The target is a DUF4488 domain-containing protein from the marine bacterium Pseudoalteromonas; DUF stands for "domain of unknown function". The binder is a nanobody of 113 residues, and both chains are numbered sequentially. Every structure and every binding outcome described here is calculated by a model, and none has been measured at the bench.

Target sequence: MKCLVVSLLAFSSFSMANPLLGSWEFVEGKYAVDGGFVTAKAPELTSVKLITGTHFNYITQKNGEFHYAGGGKYVLTNQQFVETFSYGNIPSLLGKTMAFDYKIDGNLWHHSLTENGKLIEAEVWRKIK

Starting nanobody: QVQLQESGGGLVQPGGSLRLSCAASGTDSSFLRMGWYRQAPGKERELVASIYGFDLAGYAESVEGRFTISRDNVKNTLYLQMNSLKPEDTAMYYCRDEDSGSWGQGTQVTVSS

Modelled complex:
Amino acid sequence: MKCLVVSLLAFSSFSMANPLLGSWEFVEGKYAVDGGFVTAKAPELTSVKLITGTHFNYITQKNGEFHYAGGGKYVLTNQQFVETFSYGNIPSLLGKTMAFDYKIDGNLWHHSLTENGKLIEAEVWRKIK
Amino acid sequence: QVQLQESGGGLVQPGGSLRLSCAASGTDSSFLRMGWYRQAPGKERELVASIYGFDLAGYAESVEGRFTISRDNVKNTLYLQMNSLKPEDTAMYYCRDEDSGSWGQGTQVTVSS
């Protein structure tokens, strides 16, 4: 009469192997340009990023209209999210690999790229239920 | 190897307009970060406008409000629309792919009455 509670823990440990799994919405980003940064923020720029066990995908709108989309495979290592583009509407990205630093802070995904000690890109994504 | 080919330069009167183009090709870059630079005789090459991704742009103070950088991501072509041109805009204009550090050969813009 004591075998009713064992099943709950097996499912949670499997889902915690990859903290990026799921759907994420764009909050804000800053991007290096001439002597500074430009920023983009929701709701002027909106995007949903979908992460499966093997693939990343995103669809981005600007002022409510389709702007761009892309996706491919990714690899998680230590603190890096490494994207390889396989599809999208920007042909020059196909086959390119980009390694981002990432950090999870509650329901926020901080996503950044640094080159030669300089910040190139930083984005914040929020988990969607 | 990255290759960049500028075109669209020429002679124009003050107050006129020109549109520069830069065709980019090669397998060693995503072309995500590109820019337009210019070099006047006797001066150092200076950044004029830069673009990140699809349309995130920055400008030198001397051209802001007059110049517009844009790109055609399908053709992989970078543009510089130059309006309200002034004699001090006279220079050789260069396209650069920031990730590879590659430069085009340049296109001359001359603004004179």

The site on the target is mostly strand surface, edged by loops and a short helical stretch. It mixes greasy and aromatic residues (Tyr31, Val33, Val38, Ile120) with charged ones: Asp34, Glu115 and Glu121 are negative, while Lys62 and Lys96 are positive. In the starting pose, the nanobody's first loop sets Arg33 against target Glu115. Its second loop places Tyr52, Phe54, Asp55 and Leu56 across the strands, and its third loop brings Asp99 close to Glu115, a pairing of like charges.

The first candidate carries two swaps in the second loop, Y52T and D55I. Tyr52 lies against target Tyr31, Ile120 and Glu121 and hydrogen-bonds to Glu121; Asp55 forms a salt bridge with Lys62 and a hydrogen bond to His67. Predicted binding is essentially unchanged, so the starting design stays in place. The modelled pose shifts: Thr52 rests on Tyr31 and Val38, Ile55 reaches Phe26 and Leu45, and binder Arg33 pairs with Glu121. These new contacts may offset the lost polar ones.

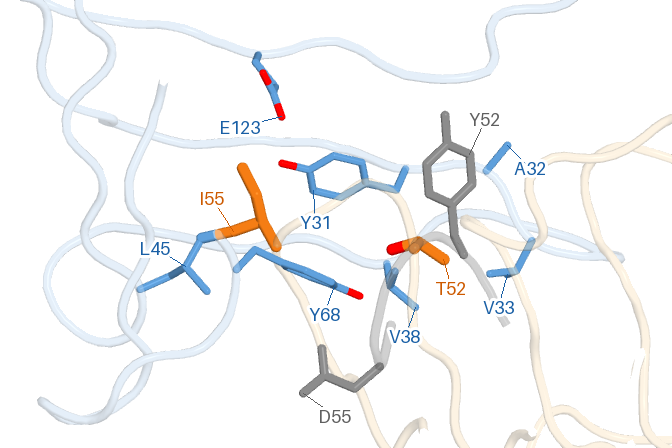
Close-up of Y52T and D55I near target residues Tyr31, Val33, Val38 and Leu45, with old side chains gray, new ones orange and the target blue. These views use one predicted model apiece and draw its polar contacts as dashes; the description keeps to bonds found in a majority of the models.

Next come S30A and L32R, both in the first loop. Ser30 makes a backbone hydrogen bond to target Ser92, and Leu32 only grazes Met98. The pair is superior by the score and becomes the best design so far. Ala30 keeps the backbone bond and adds contact with Lys96, while Arg32 covers Met98 and forms a salt bridge with Glu115. Opposite charges meeting at Glu115 probably help, though the two swaps are not separated here.

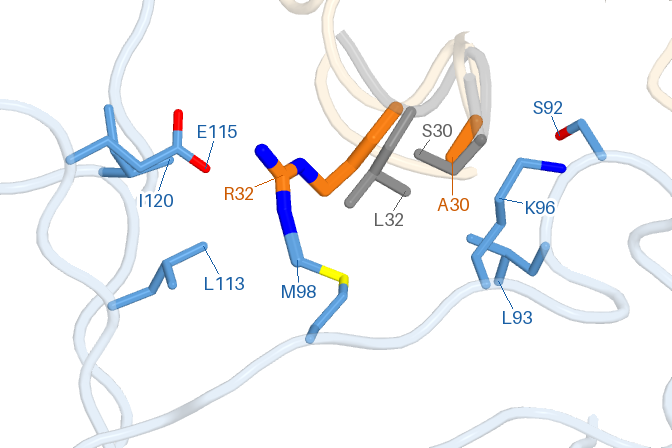
Close-up of S30A and L32R near target residues Ser92, Lys96, Met98 and Glu115.

The third candidate is a single swap in the first loop, R33F. Arg33 forms a salt bridge with target Glu115 and lies against Ile120. The change is predicted to be severely damaging, and the best design so far is kept. The model does not place Phe33 reliably, so its contacts cannot be read. Phenylalanine has no charge to offer Glu115, which is a likely part of the loss.

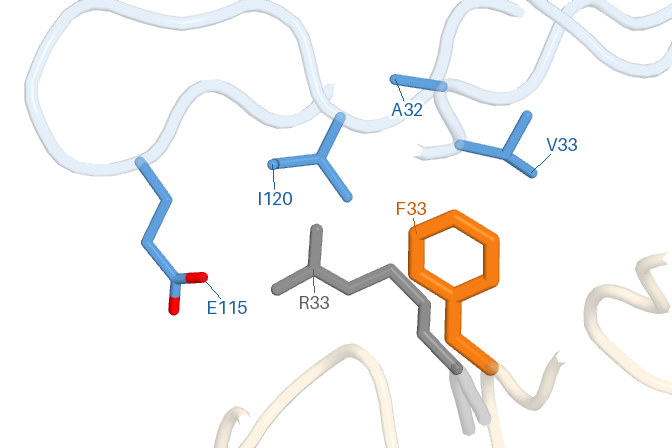
Close-up of R33F near target residues Ala32, Val33, Glu115 and Ile120.

Arg33 changes again in the following candidate, this time as R33V, together with S50Y in the second loop. Arg33 has the same contacts as before, and Ser50 lightly touches target Val33 and Asp34. Predicted binding is reduced, and the pair is dropped. Neither new side chain has a dependable position in the model. Valine, like phenylalanine, cannot replace the positive charge, but the larger Tyr50 could also contribute.

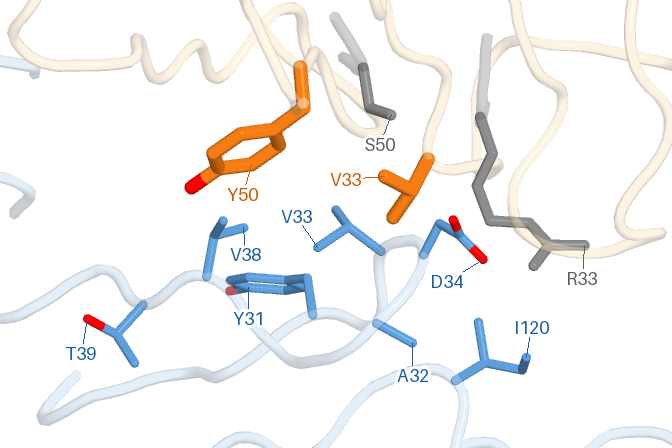
Close-up of R33V and S50Y near target residues Val33, Asp34, Val38 and Ile120.

Back in the first loop, A30P replaces the alanine that bonds to target Ser92 through its backbone and touches Lys96. The candidate is superior by the score and is carried forward. Pro30 itself makes only slight contact with Ser92, and Arg33 loses its salt bridge with Glu115. Elsewhere, Tyr52 now meets Val33, binder Arg96 forms a salt bridge with Asp34, and Glu98 hydrogen-bonds to the backbone of Asp34. The gain may therefore come from these neighbors more than from residue 30 itself.

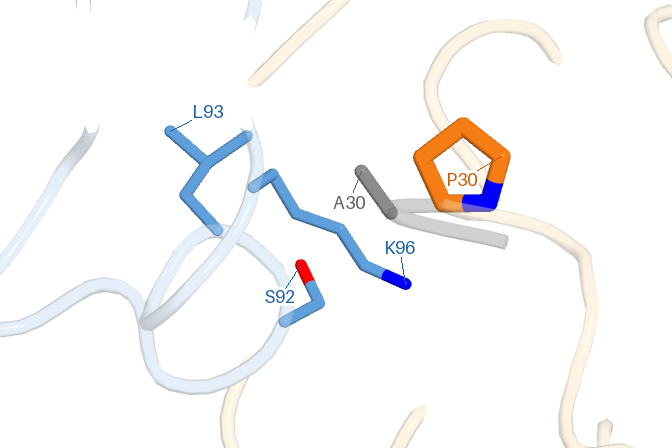
Close-up of A30P near target residues Ser92, Leu93 and Lys96.

The next swap, R32L, restores the original leucine at a position where arginine now pairs with target Glu115. It is inferior by the score, and Arg32 stays. Leu32 does pack against Met98, and Arg33 regains a salt bridge with Glu115, yet contacts from Tyr37, Tyr52 and Leu56 to the target's Asp34, Val33 and Ala40 disappear. Leucine's lack of charge is a plausible cause, with the wider losses adding to it.

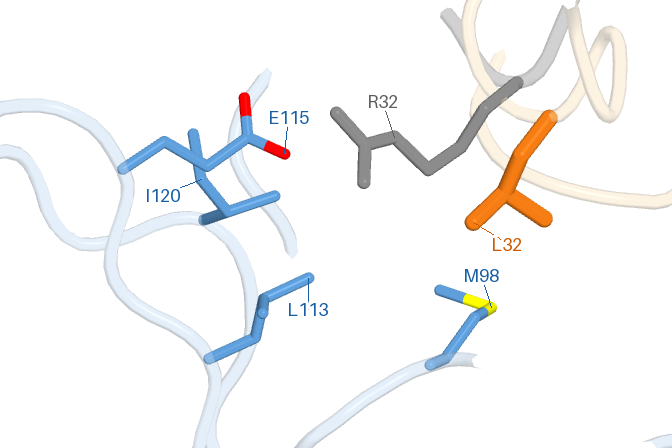
Close-up of R32L near target residues Met98, Leu113, Glu115 and Ile120.

In the third loop, R96H alters the arginine that forms a salt bridge with target Asp34. This swap is expected to reduce affinity, so it is not kept. His96 still hydrogen-bonds to Asp34, but the salt bridge is gone, as is the bond from Glu98 to the Asp34 backbone. Histidine usually carries less positive charge than arginine, which fits a weaker match to an acidic residue.

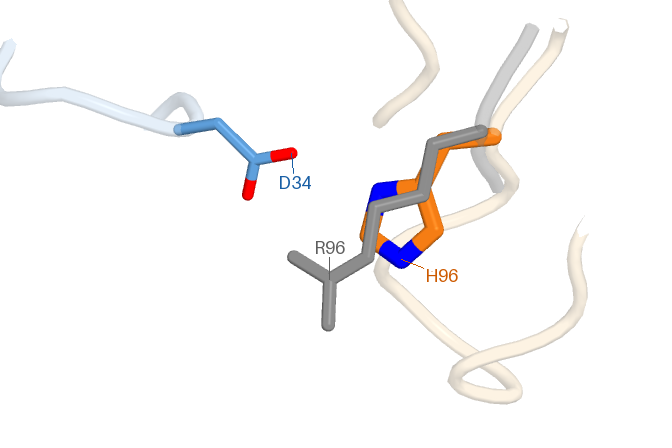
Close-up of R96H near target residue Asp34.

Two second-loop swaps follow together, D55L and A57W. Asp55 forms a salt bridge with target Lys62 and a hydrogen bond to His67, while Ala57 sits lightly near Val38. Predicted binding is greatly reduced, and the earlier design remains. The model gives no trustworthy placement for either new residue. Leucine cannot pair with Lys62 and tryptophan is far bulkier than alanine, so either could be at fault; this candidate cannot say which.

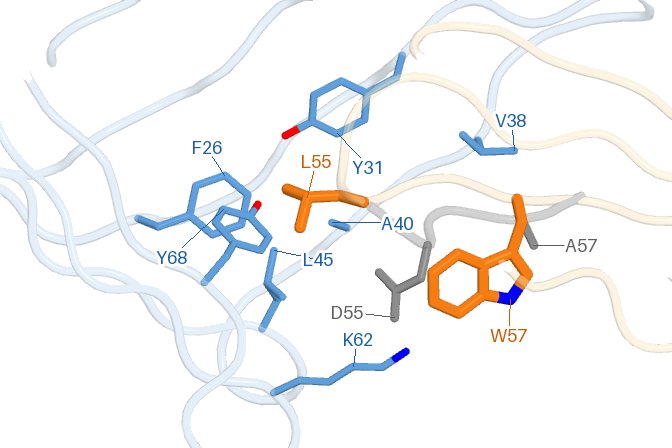
Close-up of D55L and A57W, with the variant laid onto the earlier design's pose, near target residues Tyr31, Val38, Lys62 and Tyr68.

L56M is a milder-looking change, exchanging one greasy side chain for another. Leu56 rests on target Tyr31 and Ala40. The swap is predicted to be highly damaging, and Leu56 is retained. Met56 has no reliable position, so the contacts do not explain the size of the drop. A pocket sensitive to side-chain shape is one possibility.

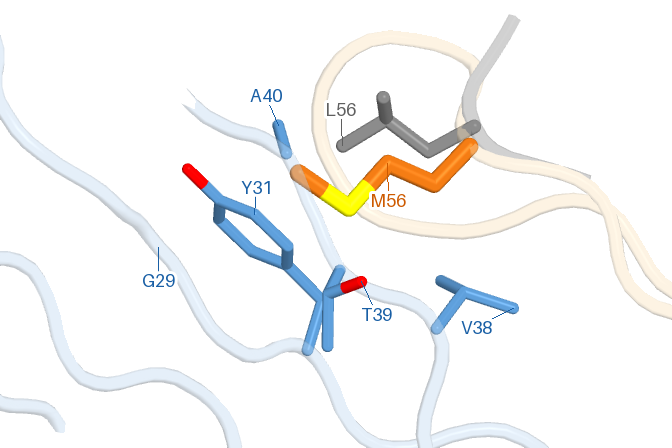
Close-up of L56M, with the variant laid onto the earlier design's pose, near target residues Tyr31, Val38 and Ala40.

Attention returns to the third loop with E98G. Glu98 hydrogen-bonds to the backbone of target Asp34 and packs against it, but its negative charge also sits close to that of Asp34. Predicted binding is improved, and Gly98 joins the best design so far. The glycine hardly touches Asp34, while binder Ser50 gains a hydrogen bond to the Asp34 backbone and Leu56 reaches Val38. Relief from like-charge repulsion is the likely benefit.

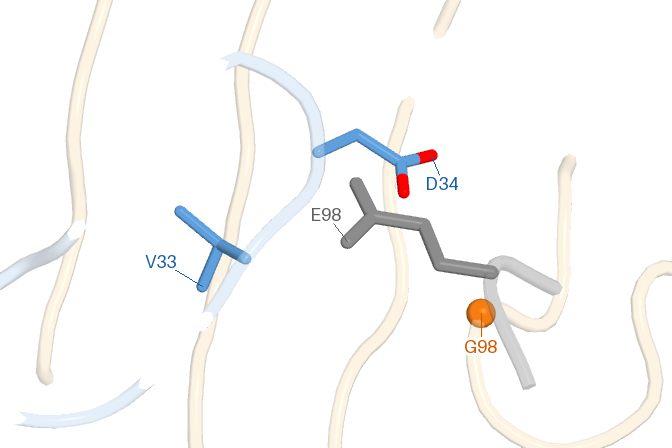
Close-up of E98G near target residues Val33 and Asp34.

The second loop then takes Y52L and G58L together. Tyr52 packs on target Tyr31 and Val33 and hydrogen-bonds to Glu121; Gly58 makes only faint contact with Val38. The combination is far inferior by the score and is set aside. Neither leucine is placed with confidence. Leucine cannot supply tyrosine's hydrogen bond, which may matter, but the two swaps are not tested apart.

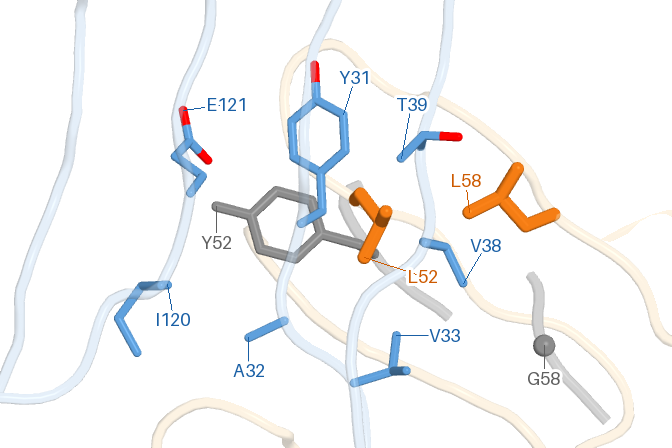
Close-up of Y52L and G58L near target residues Tyr31, Val33, Val38 and Glu121.

Another pair joins F54W in the second loop to R96Y in the third. Phe54 packs among target His67, Tyr68 and Ile90, and Arg96 holds its salt bridge with Asp34. The pair is expected to reduce affinity sharply, and the best design so far does not change. Trp54 keeps its predecessor's neighbors and adds Asn89, whereas Tyr96 touches Asp34 without a salt bridge. The missing charge is the more visible loss, though the pair does not prove it.

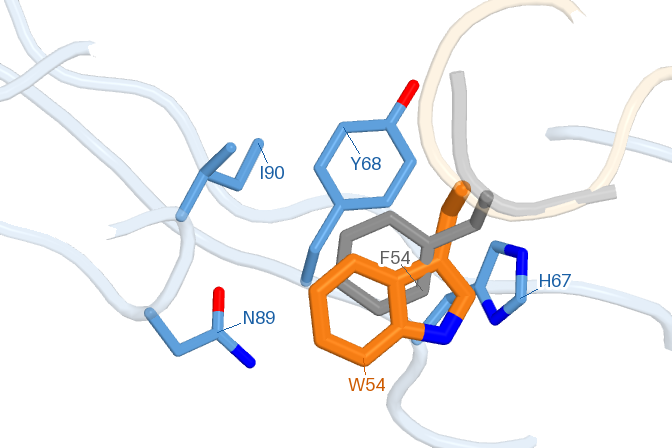
Close-up of F54W near target residues His67, Tyr68, Asn89 and Ile90.

Now G58R is tried alone in the second loop, where Gly58 has just a faint contact with target Val38. It is predicted to be advantageous, and Arg58 is carried forward. The new side chain packs against Val33, Gly35 and Gly36 and hydrogen-bonds to the backbone of Gly35. A long, polar side chain probably helps by reaching a loop that glycine leaves untouched.

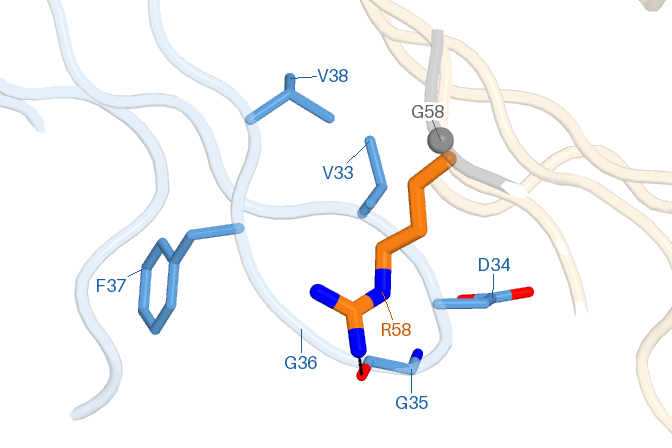
Close-up of G58R near target residues Val33, Gly35, Gly36 and Val38.

Position 56 is revisited with L56H, when Leu56 is packed against target Tyr31, Val38 and Ala40. Predicted binding is again greatly reduced, and leucine stays. His56 keeps Tyr31 and Val38 but loses Ala40, while Tyr52 trades Val33 for Ile120. Histidine's polarity may suit this greasy patch poorly, but methionine is greasy and also fails by the score, so side-chain shape probably matters as well.

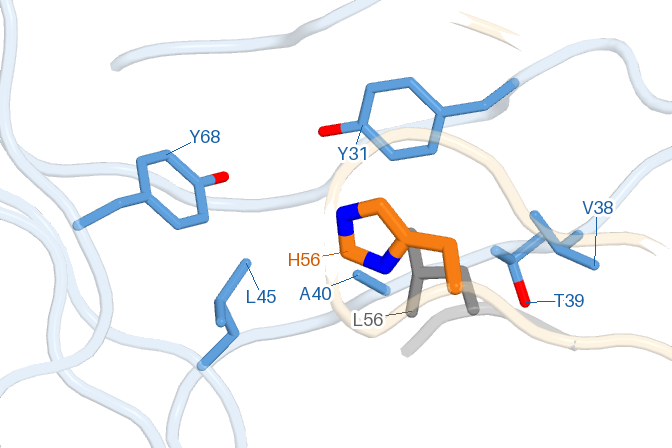
Close-up of L56H near target residues Tyr31, Val38 and Ala40.

The next candidate combines P30S and F54W. Pro30 makes a backbone hydrogen bond to target Ser92 and packs on Met98; Phe54 sits among His67, Tyr68 and Ile90. The pair is tolerated, with predicted binding about level, so the current design is kept. Ser30 preserves the backbone bond but gives up Met98, and Trp54 keeps all three neighbors. Two large aromatic side chains appear roughly interchangeable at position 54.

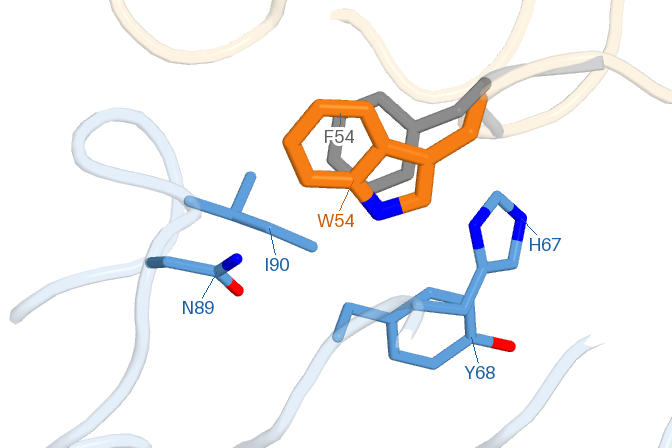
Close-up of F54W, tested alongside P30S, near target residues His67, Tyr68 and Ile90.

G98Q puts a longer side chain where Gly98 has no steady contact with the target. Predicted binding is unchanged, and glycine remains. Gln98 packs on Asp34 and hydrogen-bonds to its backbone, yet this brings no visible gain. Glutamine is uncharged, so it avoids the repulsion suspected for Glu98.

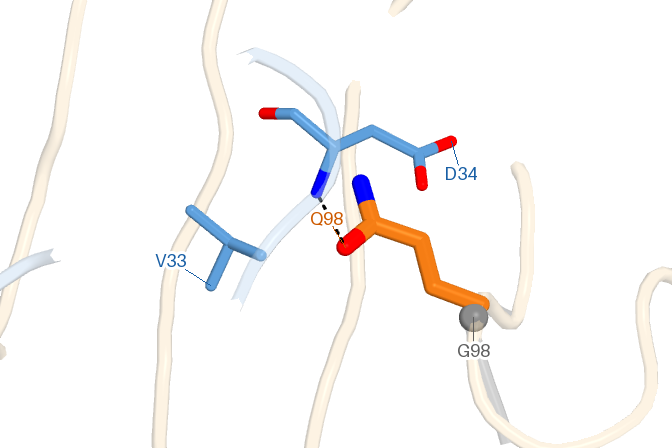
Close-up of G98Q near target residues Val33 and Asp34.

In the first loop, S29D changes a serine that brushes target Ser92 and Lys96. The swap is predicted to be strongly damaging and is not adopted. Asp29 touches the same two residues just as lightly, but Thr27 and Pro30 lose their backbone hydrogen bonds to Lys96 and Ser92, and Phe31 moves from Ser92 to Tyr68 and Leu93. A negative charge near Lys96 might be expected to help, so the disturbed neighbors are the likelier reason.

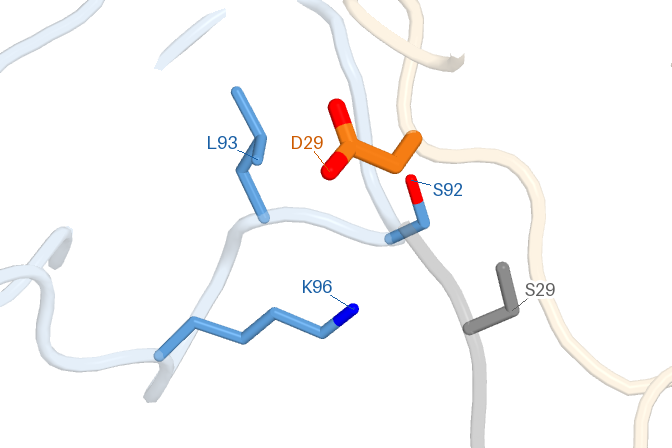
Close-up of S29D, with the old binder laid onto the new pose, near target residues Ser92, Leu93 and Lys96.

The last candidate pairs F54W with G98Q. Phe54 has its usual aromatic and greasy neighbors, and Gly98 still lacks a steady partner. The result is about equal by the score, so neither swap is adopted. Trp54 adds Asn89, Gln98 again bonds to the backbone of Asp34, and Arg33 packs on Ile120. The extra contacts do not translate into better predicted binding.

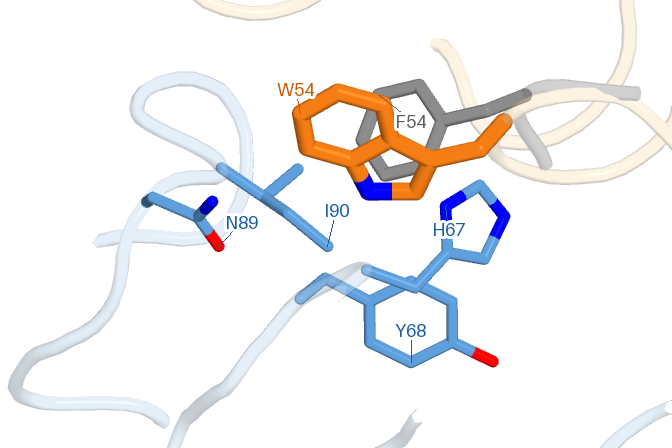
Close-up of F54W, tested alongside G98Q, near target residues His67, Tyr68, Asn89 and Ile90.

The overall best is therefore the design that gained G58R, which carries S30P, L32R, G58R and E98G relative to the start. It is far superior to the starting nanobody by the score, and its modelled interface is confident.

Final nanobody: QVQLQESGGGLVQPGGSLRLSCAASGTDSPFRRMGWYRQAPGKERELVASIYGFDLARYAESVEGRFTISRDNVKNTLYLQMNSLKPEDTAMYYCRDGDSGSWGQGTQVTVSS

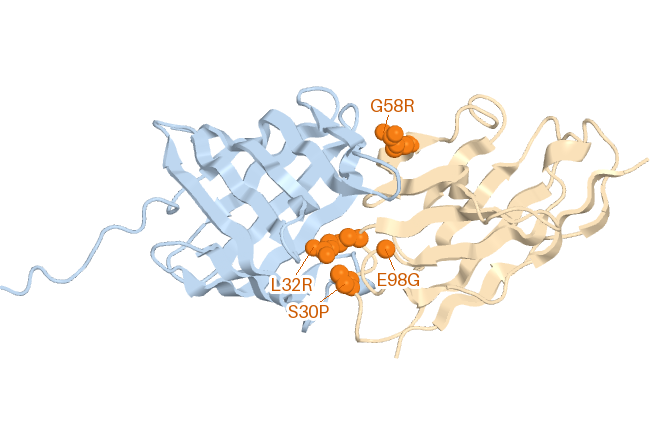
The whole final complex, with the target pale blue, the binder pale orange and the side chains that differ from the start shown as orange spheres.

Overall, the predictions favor a binder that matches this target's charges and fills its greasy patch closely. Near Glu115, they favor arginine at positions 32 and 33, while uncharged replacements score worse. Near Asp34, arginine at 96 is preferred over histidine, and tyrosine fares badly in a pair; at 98, glycine or neutral glutamine looks safer than glutamate. Position 58 benefits from an arginine that can reach the Gly35 loop.

Leu56 is the least forgiving greasy contact, since both methionine and histidine cost a great deal. Position 54 wants a large aromatic, with phenylalanine and tryptophan close to equal when Arg96 is intact. At position 30, proline follows alanine with a gain, and serine looks tolerable in a pair. Position 29 is best left as serine, because aspartate appears to upset the backbone bonds beside it.

Tyr52 and Asp55 call for more caution. Both make sensible polar contacts, with Glu121 and with Lys62 and His67, yet changing them together leaves predicted binding level in the starting design, while later changes at each, always with a partner swap, score far worse. Keeping them is the safer choice, but their separate contributions remain unresolved. The things to avoid are negative charge facing Asp34, lost positive charge near Glu115, and reshaping Leu56.